The target is a YigZ family protein from Mycoplasmatota.

Target sequence: MNYIAYDEYIEKKSKFIGLKYIIKSKDNVEYIIKKLWEEHKKARHIVYAYIIGNEQNYTGSYNEDREPNGTAAKPMYNLLLKKKMFNTLVVVVRYFGGTKLGAGKLLRAYIKAYKSFI

Starting minibinder sequence: MLSEEEKEILRRFAKALNVEITEENMREVLDKFEAARGEDVDVRLEVEADGQTEIFFLFMSYEEFLEMIRQ

All structures and binding effects described here are computed predictions, and none has been measured.

## Position 49

What happens when we change the binder's alanine 49 to aspartate? The substitution is predicted to destabilize the complex relative to the starting design, which remains our baseline. Ala49, in the first strand, only grazes the target's Arg108. An acid near arginine may look attractive, but the variant cannot be placed reliably on the target, so its contacts offer no explanation.

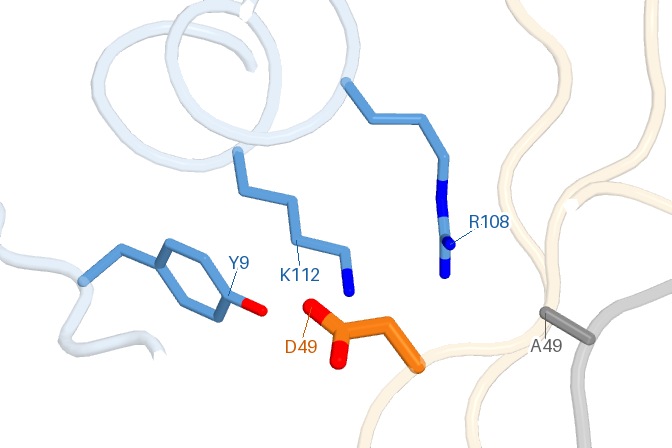
Alanine 49 to aspartate, overlaid on the baseline pose, with the old side chain gray, the new one orange and target Tyr9, Arg108 and Lys112 blue. These views use one predicted model apiece and draw its polar contacts as dashes; the text counts only contacts that most of the models share.

## Position 60

What about methionine 60 to aspartate, in the binder's second strand? This too is predicted to destabilize the complex. Met60 lightly brushes target Gly70, Lys74 and Leu107, while the aspartate design has no dependable binding arrangement. A short, charged group may be a poor replacement for a long, nonpolar one here.

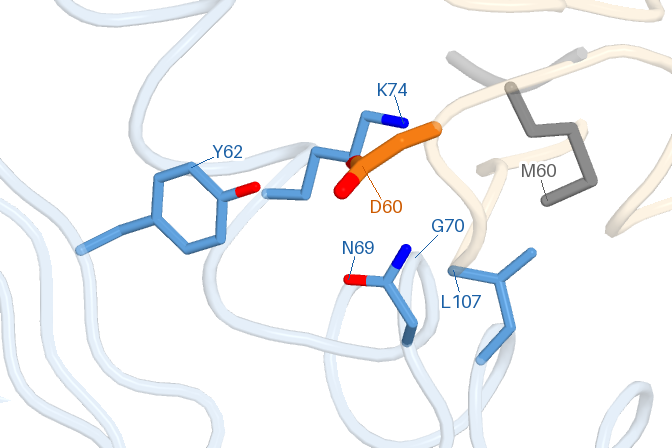
Methionine 60 to aspartate, overlaid on the baseline pose near target Gly70, Lys74 and Leu107.

## Position 59

How does the binder respond to changing phenylalanine 59 to isoleucine? The prediction is a destabilized complex. From the second strand, Phe59 rests against target Pro75, Asn78 and Leu79. With isoleucine the binder's placement is uncertain, which suggests that hydrophobicity cannot replace the ring's reach and shape.

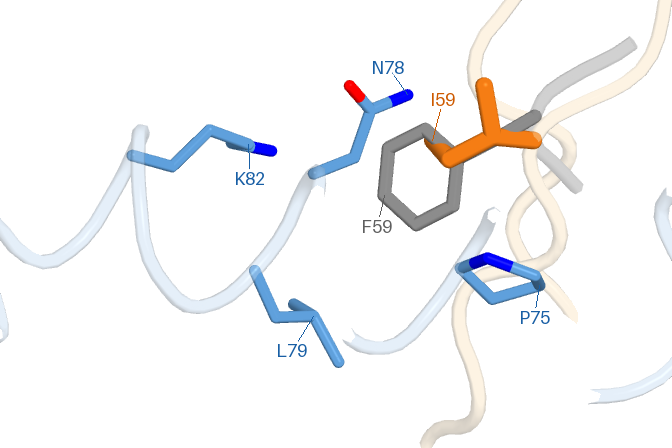
Phenylalanine 59 to isoleucine, overlaid on the baseline pose beside target Pro75, Asn78 and Leu79.

## Position 54

What does changing glutamate 54 to glutamine do? It is predicted to destabilize the complex. The binder's Glu54, also in the second strand, forms salt bridges with target Arg108 and Lys112, whereas the variant finds no convincing fit. Glutamine is similar in size but neutral, so the charge is probably what matters.

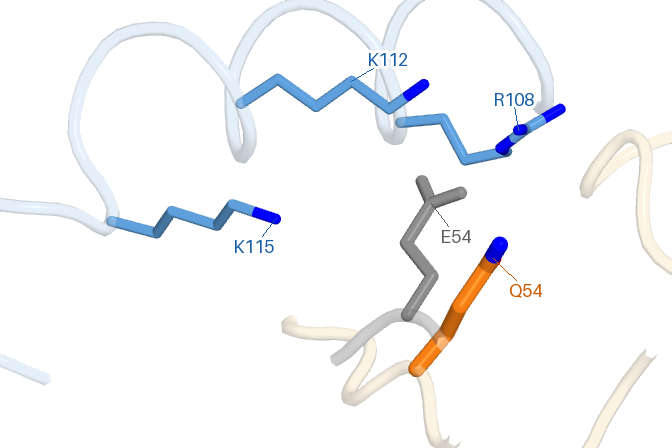
Glutamate 54 to glutamine, overlaid on the baseline pose with target Arg108, Lys112 and Lys115.

## Position 18

How does asparagine 18 to glycine fare, in the loop after the binder's first helix? This substitution is predicted to stabilize the complex, and it joins the baseline. Asn18 makes a backbone hydrogen bond to target Arg108, while Gly18 only skims that residue and Lys105. The contacts do not explain the gain, though glycine's flexibility might ease strain in the loop.

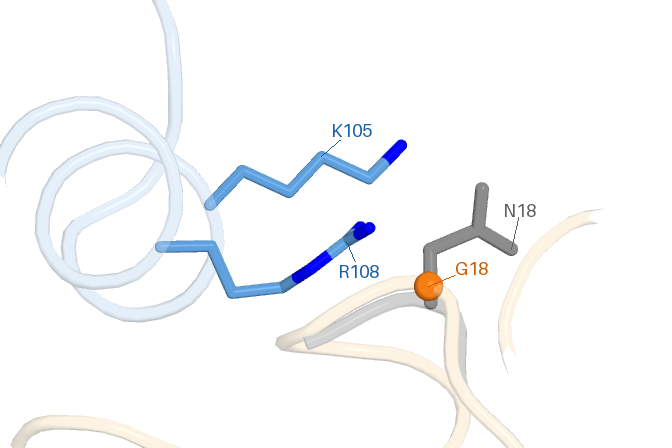
Asparagine 18 to glycine, with target Lys105 and Arg108.

## Position 56

What follows from changing phenylalanine 56 to leucine in the second strand? Leucine is predicted to stabilize the complex greatly, so the baseline now carries Gly18 and Leu56. Phe56 lies against target Leu107, Arg108 and Ile111, and leucine keeps only Ile111.

Elsewhere, the binder's Asp42 gains a hydrogen bond to target Asn78, and its Phe59 trades target Pro75 and Leu79 for Lys74. The smaller side chain may let the binder settle more comfortably against the target's helices.

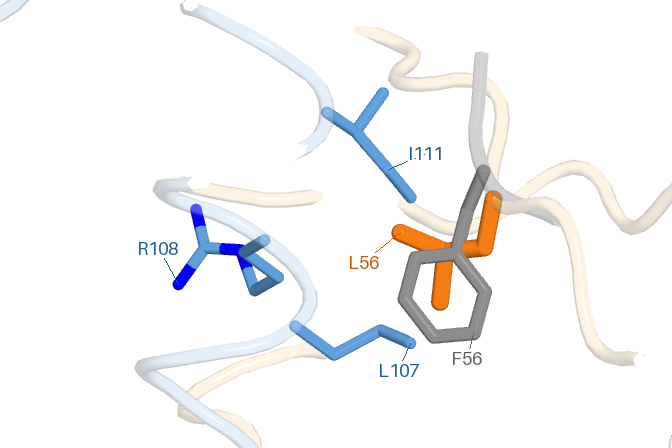
Phenylalanine 56 to leucine, with target Leu107, Arg108 and Ile111.

## Position 16

What if we change alanine 16 to tyrosine in the binder's first helix? Strong destabilization of the complex is predicted. In the baseline, Ala16 makes only glancing contact with target Gly104 and Lys105. The tyrosine design has no trustworthy placement, perhaps because the ring lacks room.

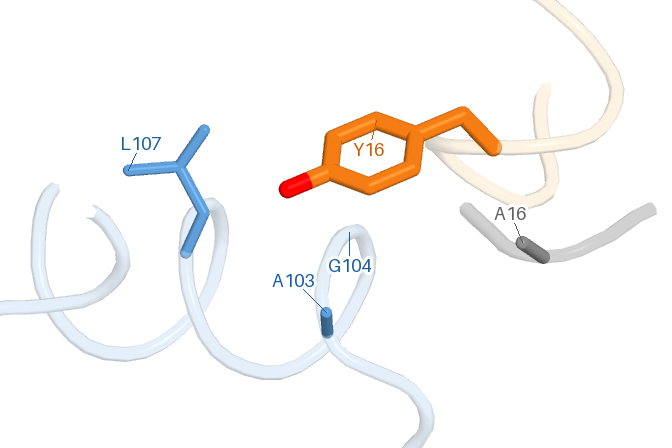
Alanine 16 to tyrosine, with target Ala103, Gly104 and Leu107.

## Position 16 again

And alanine 16 to aspartate? It is likewise predicted to destabilize the complex sharply. Although the binder's Ala16 sits by the target's positive Lys105, the acid yields no reliable arrangement. Taken with tyrosine, this suggests a preference for a small, helix-favoring residue.

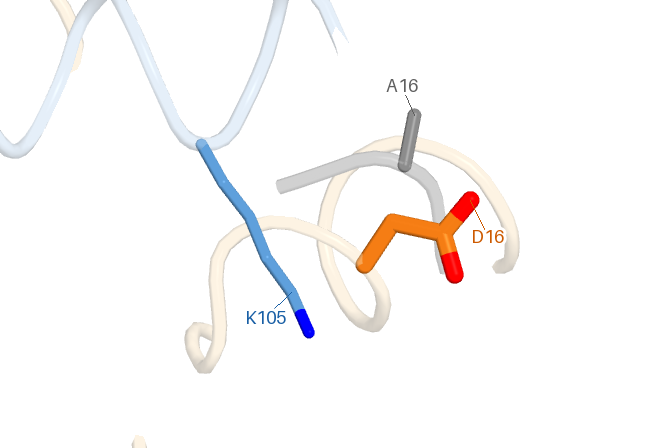
Alanine 16 to aspartate, overlaid on the baseline pose beside target Lys105.

## Position 40

What comes of changing aspartate 40 to tryptophan in a binder loop? The substitution is predicted to destabilize the complex severely. Asp40 forms a salt bridge with target Lys74, which a bulky, neutral ring cannot reproduce. That loss may be why the variant's binding position is unresolved.

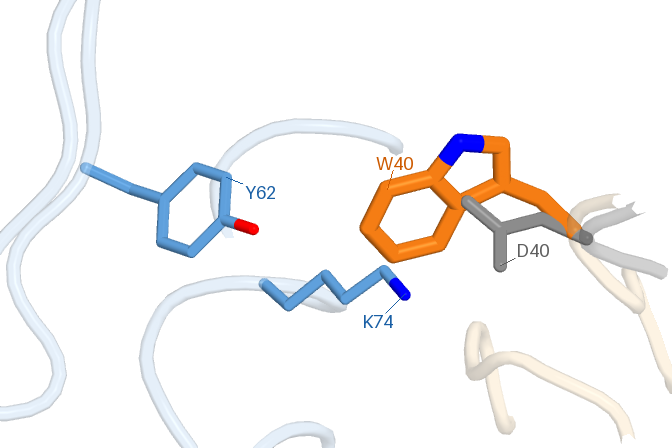
Aspartate 40 to tryptophan, overlaid on the baseline pose near target Tyr62 and Lys74.

## Position 49 again

How does alanine 49 to tyrosine compare with the baseline? It is predicted to destabilize the complex by a wide margin. Yet Tyr49 leans on target Arg108, which alanine hardly reaches. The binder's Ala16 also gains a backbone hydrogen bond with target Lys105, and its Met68 meets target Leu107. These gains leave the outcome unexplained: added contacts need not improve a design.

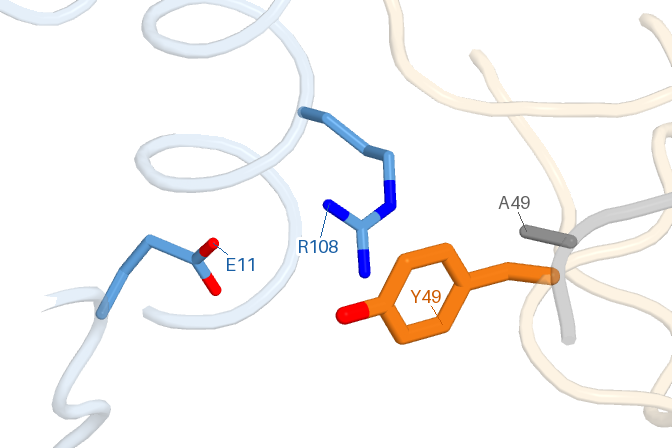
Alanine 49 to tyrosine, with target Glu11 and Arg108.

## Position 40 again

Where does aspartate 40 to histidine take us? The complex is predicted to be strongly destabilized. His40 hydrogen-bonds to target Lys74 in place of the salt bridge, and the binder's Leu56 loses its packing against target Ile111. Both histidine and tryptophan remove the negative charge, which appears to be what this site needs.

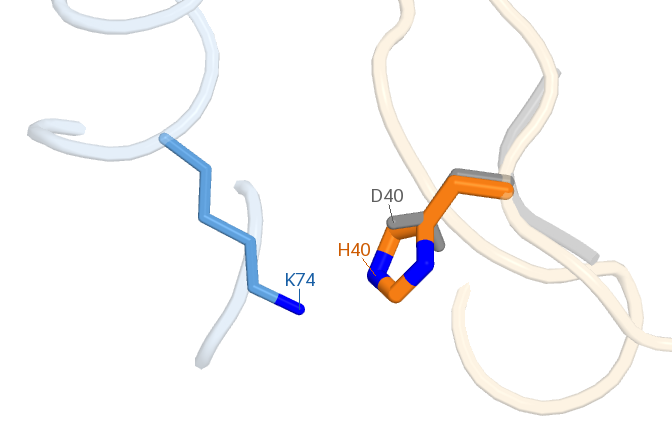
Aspartate 40 to histidine, with target Lys74.

## Position 59 again

What is the effect of changing phenylalanine 59 to histidine? This exchange of rings is predicted to destabilize the complex greatly. In the current baseline, Phe59 sits against target Lys74 and Asn78. With His59 the binder docks differently, and the new residue packs against target Gln56 and makes backbone hydrogen bonds with it and target Asn57. Considering isoleucine too, the original site seems to favor a side chain that is both aromatic and nonpolar.

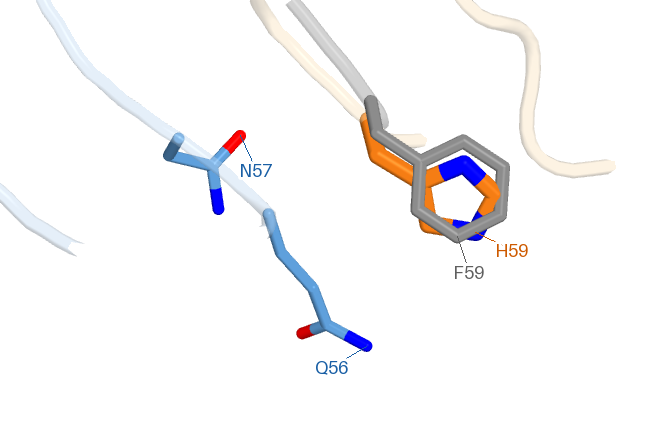
Phenylalanine 59 to histidine, with the old binder overlaid on the new pose beside target Gln56 and Asn57.

## Position 42

What should we expect from aspartate 42 to tyrosine, in the binder's first strand? A large destabilization of the complex is predicted. Asp42 hydrogen-bonds to target Asn78 and lies against Lys82, forming a salt bridge with it. Tyrosine gives no clear binding mode, plausibly because it adds bulk while removing the charge.

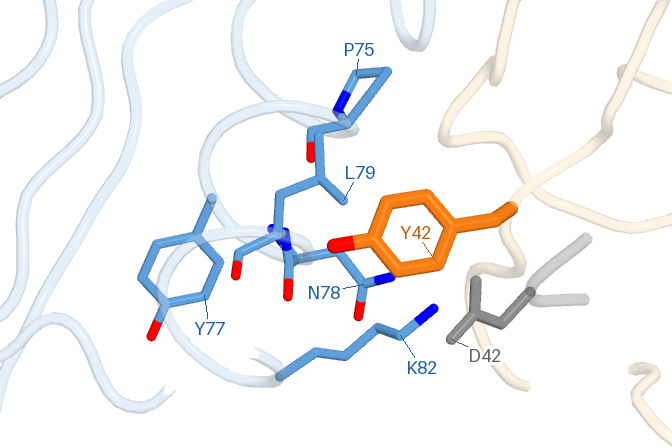
Aspartate 42 to tyrosine, overlaid on the baseline pose near target Asn78, Leu79 and Lys82.

## Position 17

How does the binder's first helix take leucine 17 to tyrosine? The substitution is predicted to destabilize the complex markedly. Leu17 nestles against target Gly104 and Arg108, and its backbone hydrogen-bonds to that arginine. The tyrosine design cannot be positioned with confidence. Either the ring or its hydroxyl could be responsible, and this design alone cannot separate them.

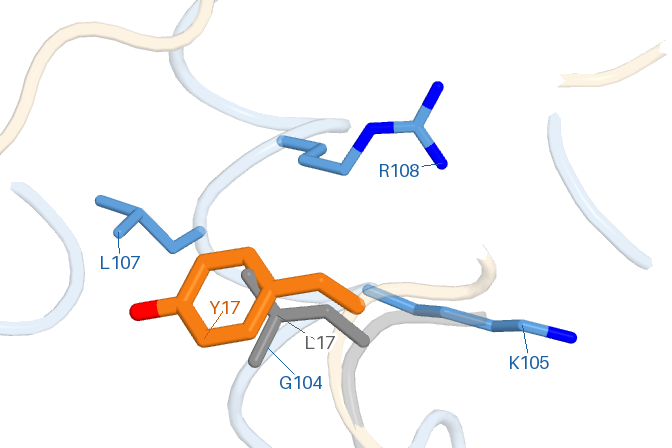
Leucine 17 to tyrosine, with target Gly104, Lys105, Leu107 and Arg108.

## Position 42 again

What about aspartate 42 to histidine? Histidine is predicted to destabilize the complex heavily. No credible arrangement emerges to replace the binder's Asp42 contacts with target Asn78 and Lys82. As with tyrosine, the ability to hydrogen-bond seems insufficient without a compact, negative side chain.

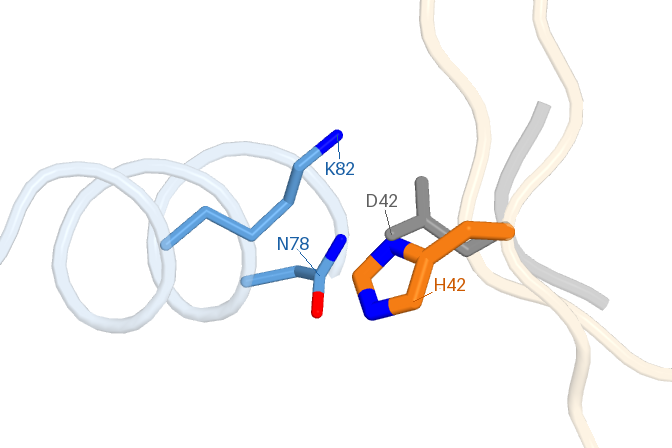
Aspartate 42 to histidine, overlaid on the baseline pose beside target Asn78 and Lys82.

## Position 57

What results from phenylalanine 57 to glutamine in the second strand? The prediction is a greatly destabilized complex. Phe57 covers target Leu79 and Ile111, whereas Gln57 retains only Leu79, and the binder's Leu56 loses Ile111 as well. A polar amide is probably a poor partner for this hydrophobic patch.

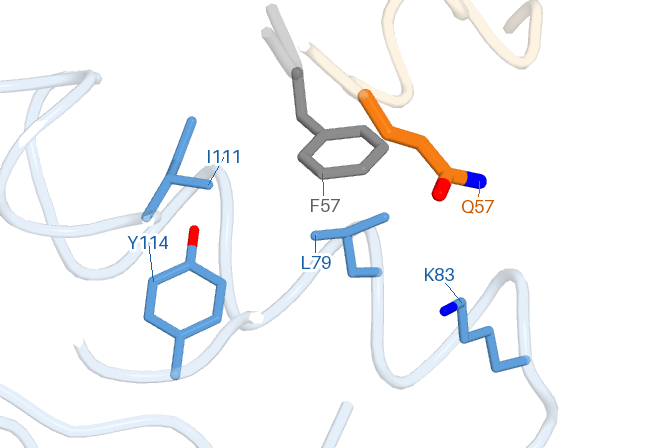
Phenylalanine 57 to glutamine, with target Leu79, Lys83, Ile111 and Tyr114.

## Position 17 again

How does leucine 17 to phenylalanine turn out? It is predicted to stabilize the complex, and it enters the baseline. Phe17 keeps leucine's contacts with target Gly104 and Arg108, including the backbone hydrogen bond, and also reaches Leu107. The binder's Ala16 gains a backbone hydrogen bond with target Lys105, its Met68 picks up target Leu107, and its Leu56 shifts from target Ile111 to Arg108.

A ring therefore appears to fit here, which points to the hydroxyl as tyrosine's likely problem.

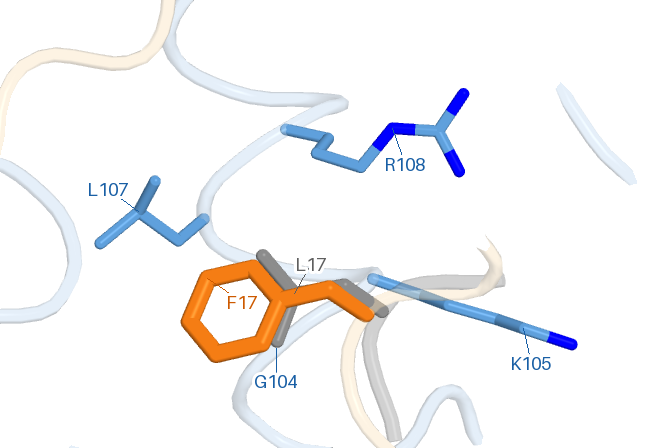
Leucine 17 to phenylalanine, with target Gly104, Lys105, Leu107 and Arg108.

## What the predictions favor

The best design combines leucine 17 to phenylalanine, asparagine 18 to glycine and phenylalanine 56 to leucine. Together they are predicted to stabilize the complex greatly relative to the start.

Final sequence: MLSEEEKEILRRFAKAFGVEITEENMREVLDKFEAARGEDVDVRLEVEADGQTEILFLFMSYEEFLEMIRQ

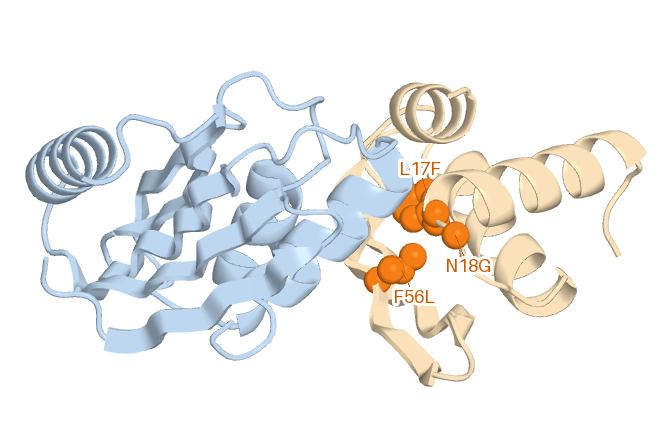
The whole final complex, with the target pale blue, the binder pale orange and the side chains that differ from the start as orange spheres.

So what does this target want from a binder? The predictions favor acids facing its basic residues: binder Asp40 with target Lys74, Asp42 with Lys82, and Glu54 with Arg108 and Lys112. The binder's Glu64 also pairs with target Lys74, though no design tests it.

They also favor nonpolar rings at binder positions 17, 57 and 59. Phe17 meets target Gly104, Leu107 and Arg108, Phe57 covers target Leu79 and Ile111, and Phe59 rests on target Lys74 and Asn78. Smaller residues do better elsewhere in the binder, with leucine at 56, glycine at 18 and alanine at 16 and 49.

The substitutions to avoid, by these predictions, are those that remove the acids at 40, 42 or 54, put aspartate or tyrosine at 16 or 49, exchange the ring at 59 for isoleucine, or bring polar groups to 17, 57, 59 or 60.